The binder covers a mostly helical surface of an HTH domain-containing protein from Clostridioides difficile, where exposed aliphatic side chains lie among acidic, basic and amide groups.

Target sequence: MNKRLLDIAELLLNSSDYITVDTIAEELKVSNKTIRNDLVILDEWLLEFNLSLDKKTGSGVIILGNEDIKLKVIRDINDKSNCIYAYSPEDRKLYICILS

Starting design, a minibinder of 93 residues: SLNFKQMSKIEAIRSTREKVKKPYEKYLKTKSEEALRELQKVLSPVFKEFRKQGAPPYVIDLLRSILKRNPKQFFRTFELVVRMIMRRIREQQ

Structure prediction before any mutation:
Amino acid sequence: MNKRLLDIAELLLNSSDYITVDTIAEELKVSNKTIRNDLVILDEWLLEFNLSLDKKTGSGVIILGNEDIKLKVIRDINDKSNCIYAYSPEDRKLYICILS
Amino acid sequence: SLNFKQMSKIEAIRSTREKVKKPYEKYLKTKSEEALRELQKVLSPVFKEFRKQGAPPYVIDLLRSILKRNPKQFFRTFELVVRMIMRRIREQQ
Repeated sequence: MNKRLLDIAELLLNSSDYITVDTIAEELKVSNKTIRNDLVILDEWLLEFNLSLDKKTGSGVIILGNEDIKLKVIRDINDKSNCIYAYSPEDRKLYICILS
Repeated sequence: SLNFKQMSKIEAIRSTREKVKKPYEKYLKTKSEEALRELQKVLSPVFKEFRKQGAPPYVIDLLRSILKRNPKQFFRTFELVVRMIMRRIREQQ
């Protein structure tokens, strides 16, 4: 996971409502196309934590799942010294550390 | 359905949002040490209530860390914690 993907994840994990792609793009200062491409990657990443990305036409996107899991993922993103948060196929063990 | 004790606890936890919102917004706007001390005065009993209702210690540590490192995000994470506690109270049967 690169920094932009982690920033999108943190924004959505903290949200109580759907956020439009336009709003995400404004917050991150990137194009809507970039956000849409990032959301495809993020959706697959979220499944590893038993979280899911739900899309609703006209309203945007939200992360669905257990709040306890959301808070643990937010903690791991926020505490960059606890585990290596950089995403790579070789670093799959680090995602287990995030869940433990 | 929820019993009266569960509903009372949920409302107490929900009301913490209003208690925290104005001091938090003042701190965000001013970034003054006085506004931070006022916010922390409000947060101290709120965090004690969260722990009383079963929030794990790491949740309180997380909220403190976010307030220091990324205060613009604090209230969204605070609201997520409120929802987590309310869900746990609803599941007490």

All structures and effects on binding are computed estimates, not measurements.

The starting design meets the target with its third and fourth helices. From helix 3, Tyr58 and Leu62 lie against the target stretch from Lys72 to Asn78, while Ser65 and Arg69 hydrogen-bond to Asn78. From helix 4, Gln73, Arg76 and Thr77 gather around target Asn14, and Arg83 touches Ser16. Binder Leu80, Val81 and Met84 cover target Leu71, and binder Arg87 and Arg88 pair with the acidic patch formed by Glu67 and Asp68. Each mutant is made from, and compared with, the current lead, which is initially this design.

With M84R, predicted affinity falls sharply. Binder Met84 rests against target Glu67 and Leu71, whereas the arginine mutant has no reliably modelled position on the target. The neighbouring acids might seem to invite a positive charge, but this side chain also covers a leucine, and a guanidinium group is probably a poor substitute for methionine in that role.

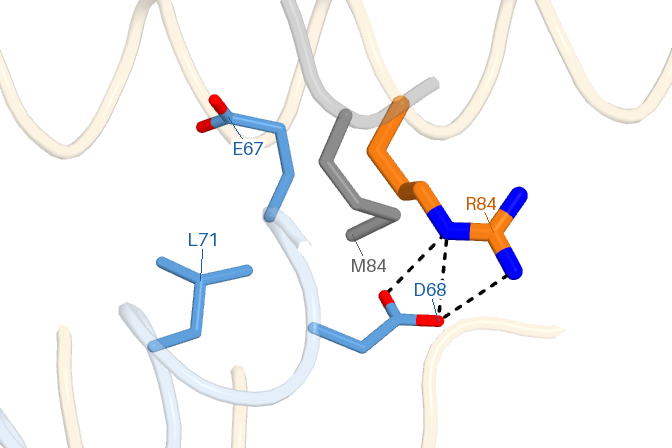
M84R is shown near target Glu67, Asp68 and Leu71, with the old side chain in gray, the new one in orange and target residues in blue. Dashes in these pictures mark polar contacts in a single prediction; a bond that most other predictions lack is treated as absent in the text.

The mutant Y58H+L62A+R69I ranks far lower than the current lead. Before the replacements, binder Tyr58 lies along target Lys72 and Arg75, Leu62 contacts Ile74, Arg75 and Asn78, and Arg69 hydrogen-bonds to the Asn78 backbone. Afterwards the arrangement of the complex is uncertain. Histidine and alanine offer less nonpolar surface and isoleucine has no side-chain donor, so any of the three could contribute.

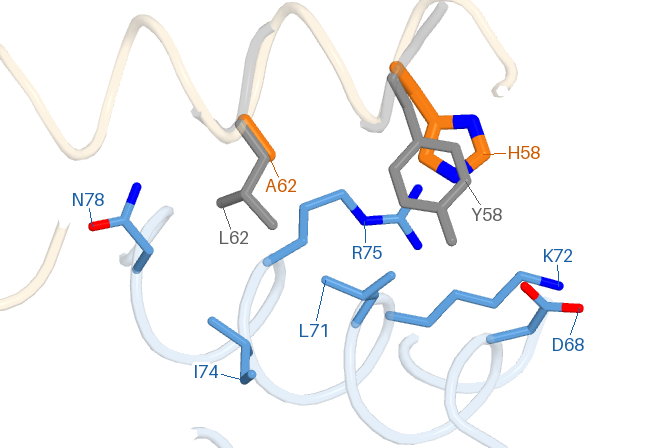
Y58H and L62A are overlaid on the earlier design's pose, with target Asp68, Leu71, Lys72, Ile74, Arg75 and Asn78.

K72R gives a better predicted binder. Neither lysine nor arginine at binder position 72, in helix 4, makes a steady contact with the target at this stage. Elsewhere, binder Met84 gains contact with target Asp68, and binder Arg69 loses its hydrogen bond to the Asn78 backbone. These shifts do not clearly explain the gain. K72R is carried forward into the current lead.

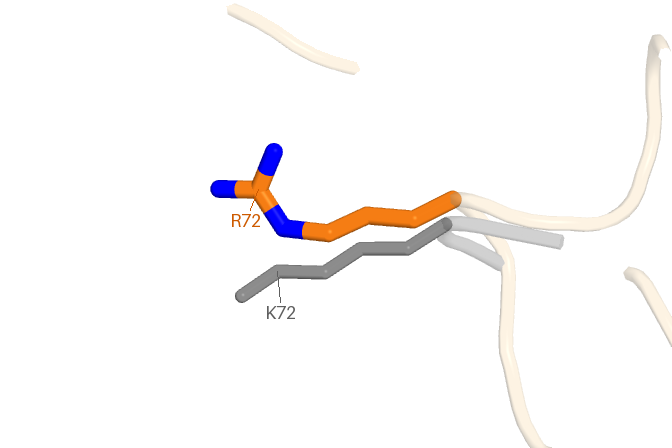
K72R is shown with no target residue close enough to be drawn.

For L62I+R69F+R87Q, the modelled interaction gets much weaker. In the current lead, binder Arg69 forms a salt bridge with target Glu10 and a hydrogen bond to Asn78, while Arg87 pairs with Glu67 and Asp68 and hydrogen-bonds to Asn66. The mutant, which cannot be placed with confidence, lacks both charges and has a β-branched residue where Leu62 meets target Ile74, Arg75 and Asn78. Lost charge pairing is a plausible cause, though the altered shape at position 62 may also matter.

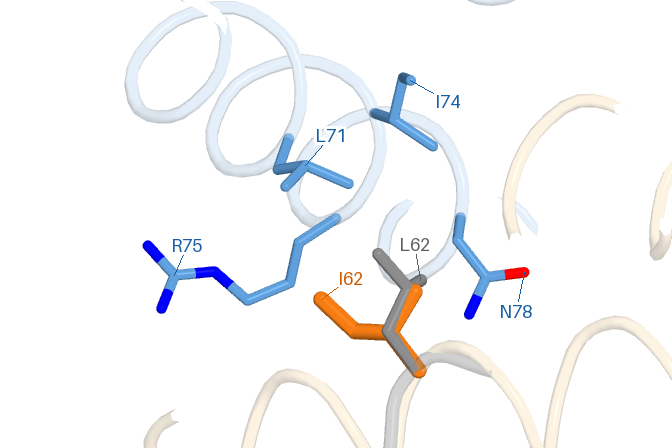
L62I is superimposed on the earlier design's pose beside target Leu71, Ile74, Arg75 and Asn78.

Predicted affinity is much lower with L80M. Binder Leu80 sits in the middle of the helix 4 contact face, against target Glu67, Lys70 and Leu71, and with methionine there no dependable binding mode emerges. Both residues are hydrophobic, so the result suggests that shape matters here. Compact, branched leucine may fill this space better than a longer and more flexible chain.

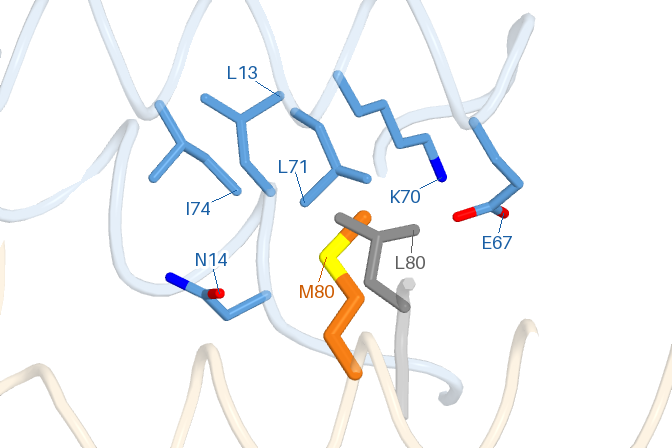
L80M is shown among target Leu13, Asn14, Glu67, Lys70, Leu71 and Ile74.

M84S ranks lower than the current lead. Binder Met84 touches target Glu67, Asp68 and Leu71, and serine exchanges these contacts for a hydrogen bond to Asp68. The new bond apparently does not make up for the nonpolar cover lost over Leu71. Together with M84R, this points to a preference for a hydrophobic side chain at position 84, with a small polar residue less disruptive than a large charged one.

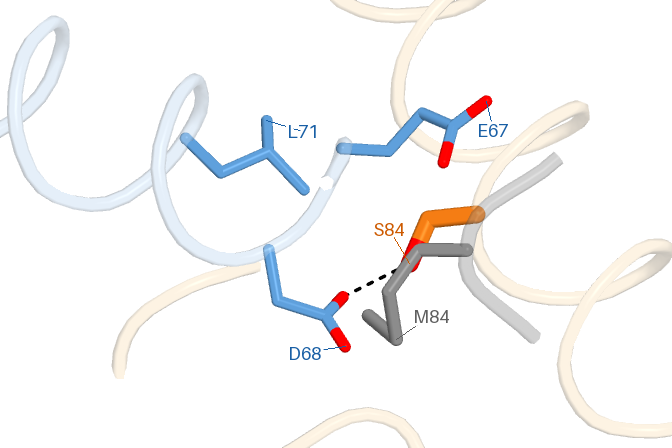
M84S is shown beside target Glu67, Asp68 and Leu71.

The combination L62Q+S65Q+R76S is a far poorer predicted binder. It places an amide where binder Leu62 meets target Ile74 and Arg75, lengthens the side chain through which Ser65 hydrogen-bonds to Asn78, and shortens Arg76, which leans on Asn14. The mutant's contacts cannot be assigned reliably. Two glutamines may be hard to accommodate around target Asn78, but their effects are not separable from each other or from that of R76S.

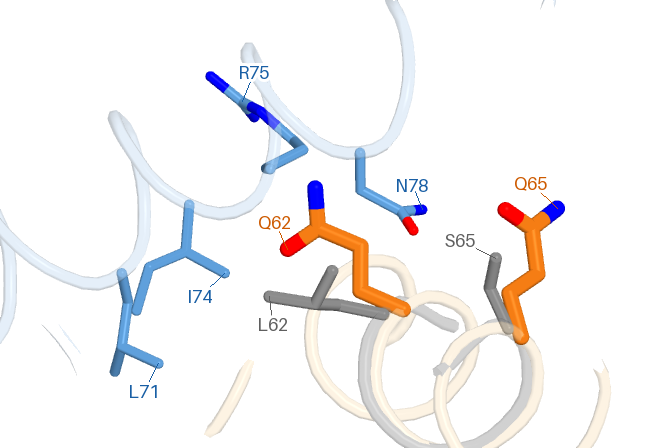
L62Q and S65Q are laid onto the earlier design's pose, near target Leu71, Ile74, Arg75 and Asn78.

With T77Y, the modelled interaction gets far weaker. Binder Thr77 hydrogen-bonds to target Asn14, and the tyrosine mutant settles into no well-defined complex. Tyrosine keeps a hydroxyl group but holds it much farther from the backbone, at the end of a rigid ring. It probably misses the original bond and crowds a place where the two chains come close.

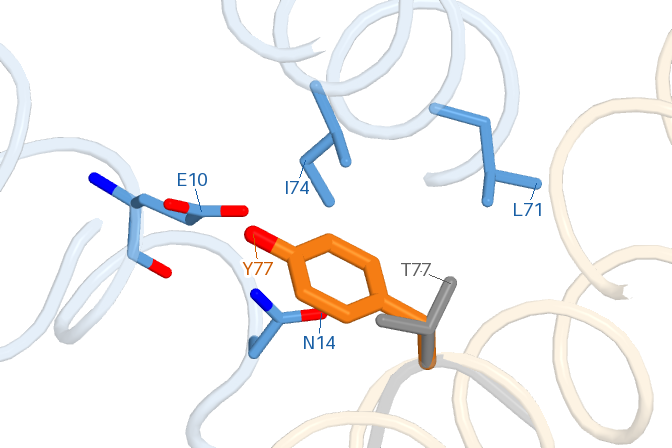
T77Y is overlaid on the earlier design's pose with target Glu10, Asn14, Leu71 and Ile74.

Y58L lowers predicted affinity by a large margin. The ring of binder Tyr58 lies against target Lys72 and Arg75, whereas the leucine mutant has no trustworthy docked arrangement. An aromatic face suits such long basic side chains because it can cover their methylene groups and interact with their charges. Leucine is hydrophobic but lacks the ring, the hydroxyl and the reach of tyrosine, any of which may be needed.

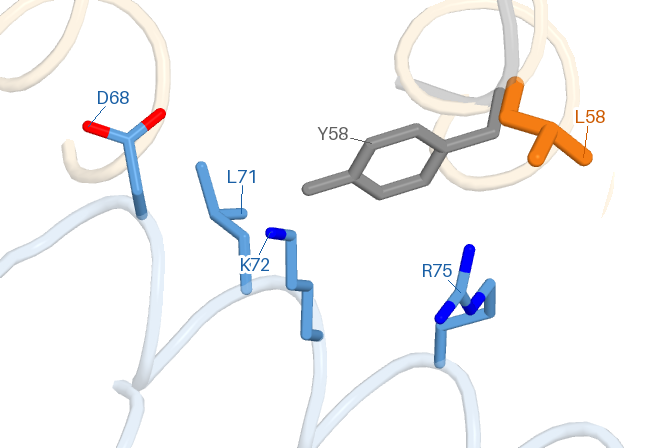
Y58L is superimposed on the earlier design's pose next to target Asp68, Leu71, Lys72 and Arg75.

T77N+R87G+R88Y ranks far below the current lead. The replacements alter binder Thr77, the hydrogen-bond partner of target Asn14, and remove both arginines that pair with the Glu67 and Asp68 patch. How the mutant would sit on the target is unclear. Leaving those acids without their partners is likely to be costly, and glycine may loosen the helix, but no single replacement can be blamed.

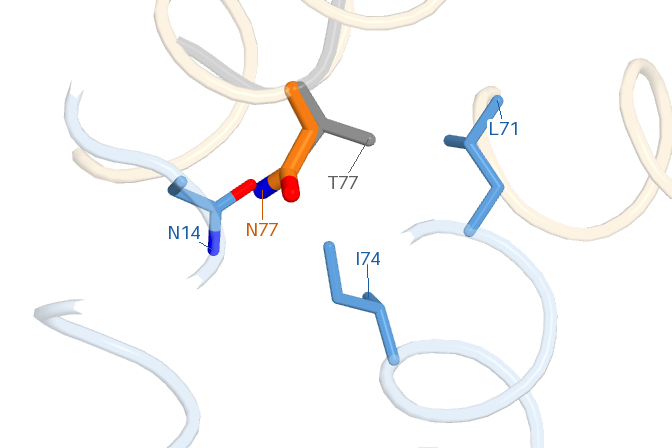
T77N is laid onto the earlier design's pose near target Asn14, Leu71 and Ile74.

Predicted affinity falls steeply for L62P+R87Q+R88A. Binder Arg87 and Arg88 again give up the charges that pair them with the target's acidic patch, and proline takes the place of Leu62 against Ile74, Arg75 and Asn78. No credible complex is obtained. Proline lacks the backbone amide hydrogen that a helix normally uses, so distortion of helix 3 may add to the loss of salt bridges.

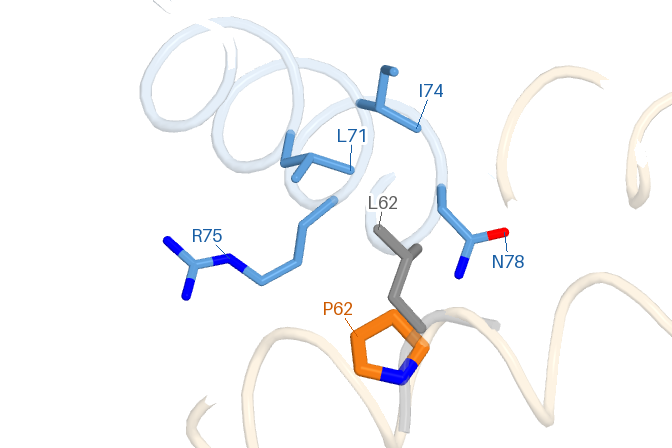
L62P is overlaid on the earlier design's pose with target Leu71, Ile74, Arg75 and Asn78.

Y58F+R76V+R88F is a much poorer predicted binder than the current lead. The ring facing target Lys72 and Arg75 loses its hydroxyl, binder Arg76 beside Asn14 becomes valine, and the salt-bridge partner of Asp68 at position 88 becomes nonpolar. The mutant's placement is unresolved. Phenylalanine is a poor match for a carboxylate, but with three simultaneous replacements it remains open whether position 58 needs its hydroxyl.

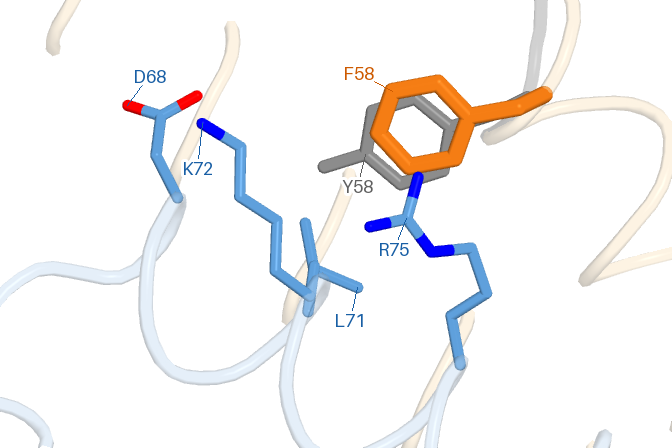
Y58F is superimposed on the earlier design's pose beside target Asp68, Leu71, Lys72 and Arg75.

For R69Q+T77S+L80I, predicted affinity is far lower. In the current lead, these binder positions engage target Glu10 and Asn78, Asn14, and the Glu67, Lys70 and Leu71 cluster, respectively, and in the mutant none of those contacts can be established with confidence. Glutamine cannot form a salt bridge, serine lacks threonine's methyl group, and isoleucine branches closer to the backbone than leucine. The outcome fits the sensitivity to shape suggested by L80M without isolating it.

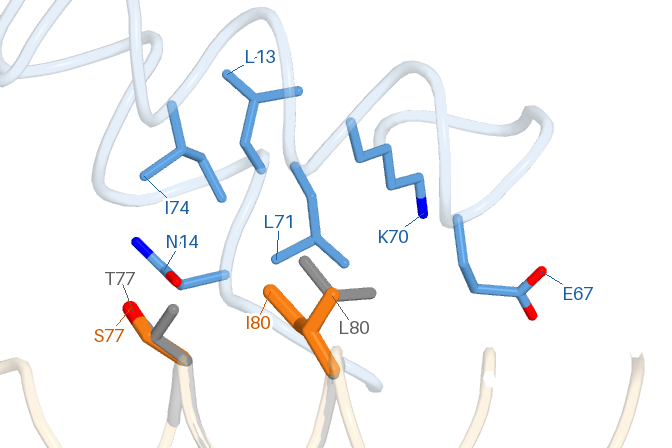
L80I and T77S are laid onto the earlier design's pose among target Leu13, Asn14, Glu67, Lys70, Leu71 and Ile74.

With K22R+Q73Y+R88K, predicted affinity rises. Binder Gln73 only grazes target Leu11 and Asn14, whereas Tyr73 lies against Glu10, Leu11 and Asn14. Lys88 preserves the salt bridge to Asp68, and position 22 in helix 1 has no steady target contact with either residue. Elsewhere, binder Arg69 gains close contact with Asn78, while Met84 loses contact with Glu67. The broader surface of tyrosine is the most evident explanation, although this mutant does not test it alone. All three replacements join K72R in the current lead.

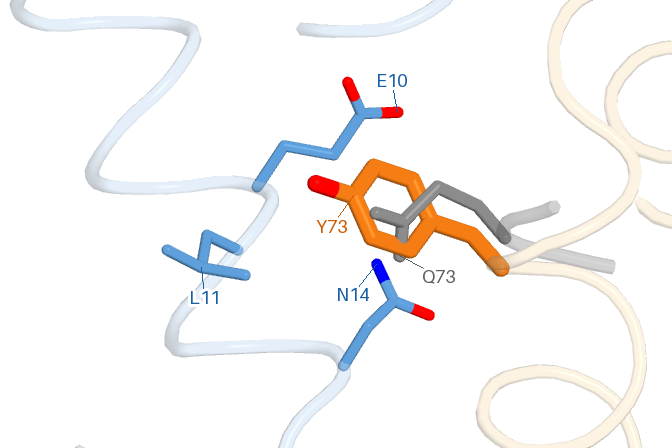
Q73Y is shown with target Glu10, Leu11 and Asn14.

The modelled interaction gets much weaker with L62E+R69K+R83I. Binder Leu62, which contacts target Ile74, Arg75 and Asn78, becomes charged, and Arg83, now resting against Glu67, becomes nonpolar. Lysine retains the charge of Arg69 but has less reach and fewer donors for a position that engages Glu10, Asn78 and Ser81. The mutant has no convincing orientation on the target. A carboxylate beside Ile74 and near target Asp76 and Asp79 may be unfavorable despite the adjacent Arg75, though the other replacements could contribute.

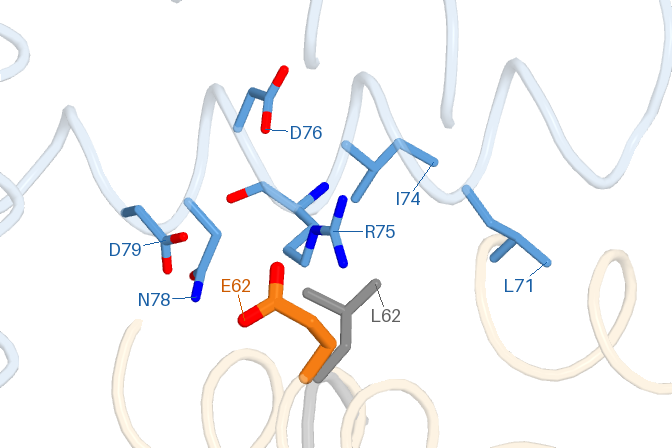
L62E is overlaid on the earlier design's pose with target Leu71, Ile74, Arg75, Asp76, Asn78 and Asp79.

Y73L ranks far lower than the current lead. Binder Tyr73 spans target Glu10, Leu11 and Asn14, and with leucine the bound arrangement becomes uncertain. This patch mixes polar and nonpolar groups, which may suit a broad ring with a polar tip better than a shorter, wholly aliphatic side chain. The result supports the importance of tyrosine in this background, but it does not establish how much of the earlier gain came from Q73Y.

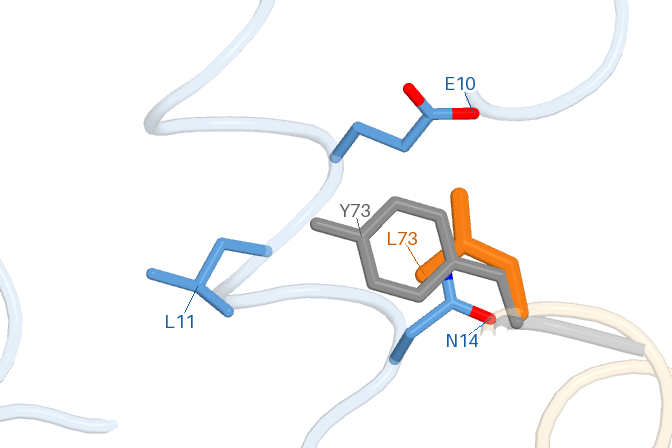
Y73L is superimposed on the earlier design's pose near target Glu10, Leu11 and Asn14.

With R76G, predicted affinity is much higher. Binder Arg76 rests against target Asn14 and Ser16, while glycine only brushes Asn14, and the neighbouring Thr77 gains a backbone hydrogen bond to Asn14. Removing the side chain may let helix 4 approach more closely, outweighing glycine's usual cost in a helix. Serine and valine appeared here only alongside other replacements, so their mutants do not show whether other small residues would serve. R76G is retained in the current lead.

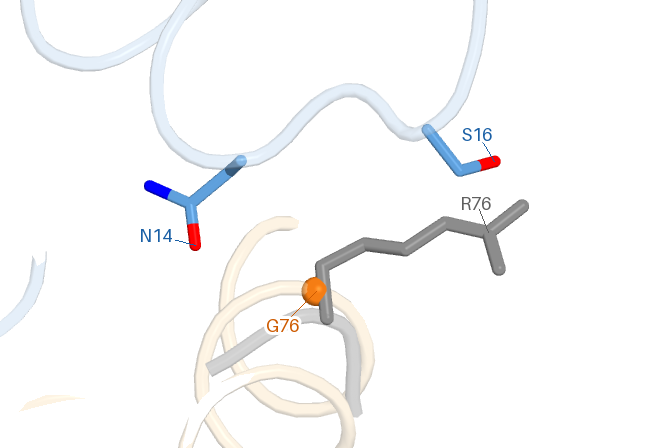
R76G is shown beside target Asn14 and Ser16.

K41E leaves predicted affinity essentially unchanged. Binder position 41 lies in helix 2 and makes no steady target contact as either lysine or glutamate, which is consistent with the charge reversal having little effect. The replacement is not carried forward.

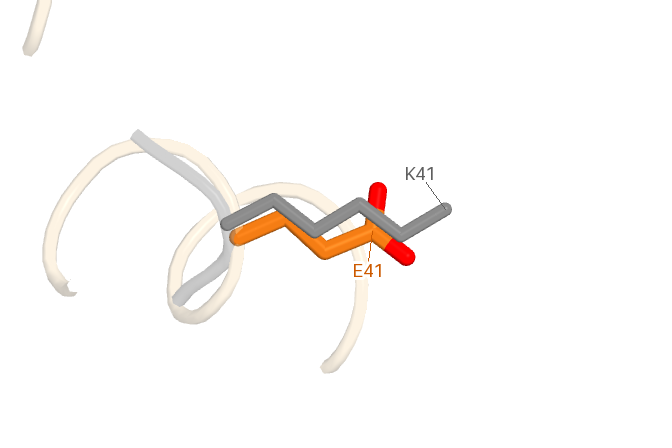
K41E is shown without target residues, none being near enough to draw.

The best design overall is K22R+K72R+Q73Y+R76G+R88K. It is a far better predicted binder than the starting design, and its interface is modelled with confidence. In this complex, binder Arg72 also forms a salt bridge with target Glu27, a contact not seen steadily when K72R first entered.

Final sequence: SLNFKQMSKIEAIRSTREKVKRPYEKYLKTKSEEALRELQKVLSPVFKEFRKQGAPPYVIDLLRSILKRNPRYFFGTFELVVRMIMRKIREQQ

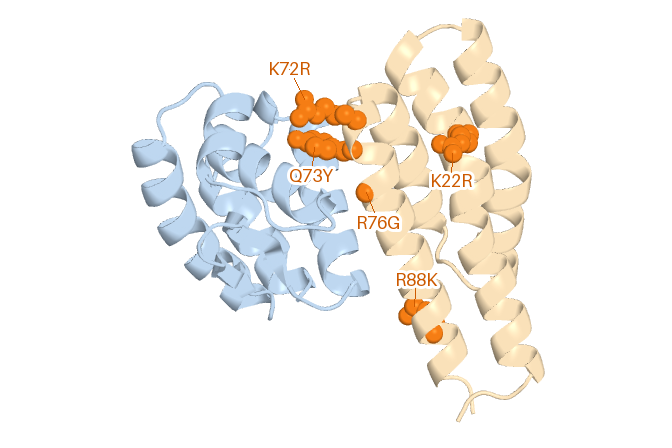
The whole final complex is shown with the target in pale blue, the binder in pale orange and side chains that differ from the start as orange spheres.

The predictions favor a binder with a closely fitted hydrophobic centre over target Leu71, supplied by Leu80, Val81 and Met84. Along the same target helix, they favor Tyr58 against Lys72 and Arg75, with Leu62 beside Ile74 and Ser65 bonded to Asn78. Around target Asn14, the preferred arrangement is tyrosine at binder position 73, glycine at 76 and the small hydrogen-bonding threonine at 77. Basic binder residues meet the surrounding acids: Arg69 at Glu10, Arg72 at Glu27, Arg83 and Arg87 at Glu67, and Arg87 and Lys88 at Asp68. Support for keeping Leu62, Ser65 and the charges at 69, 83, 87 and 88 comes from contacts and combined replacements, and Val81 is untested, so these preferences are less certain. The predictions argue against serine or arginine at 84, methionine at 80, leucine in place of either interface tyrosine, bulky side chains at 76 or 77, and stripping the positive charge that faces Glu67 and Asp68.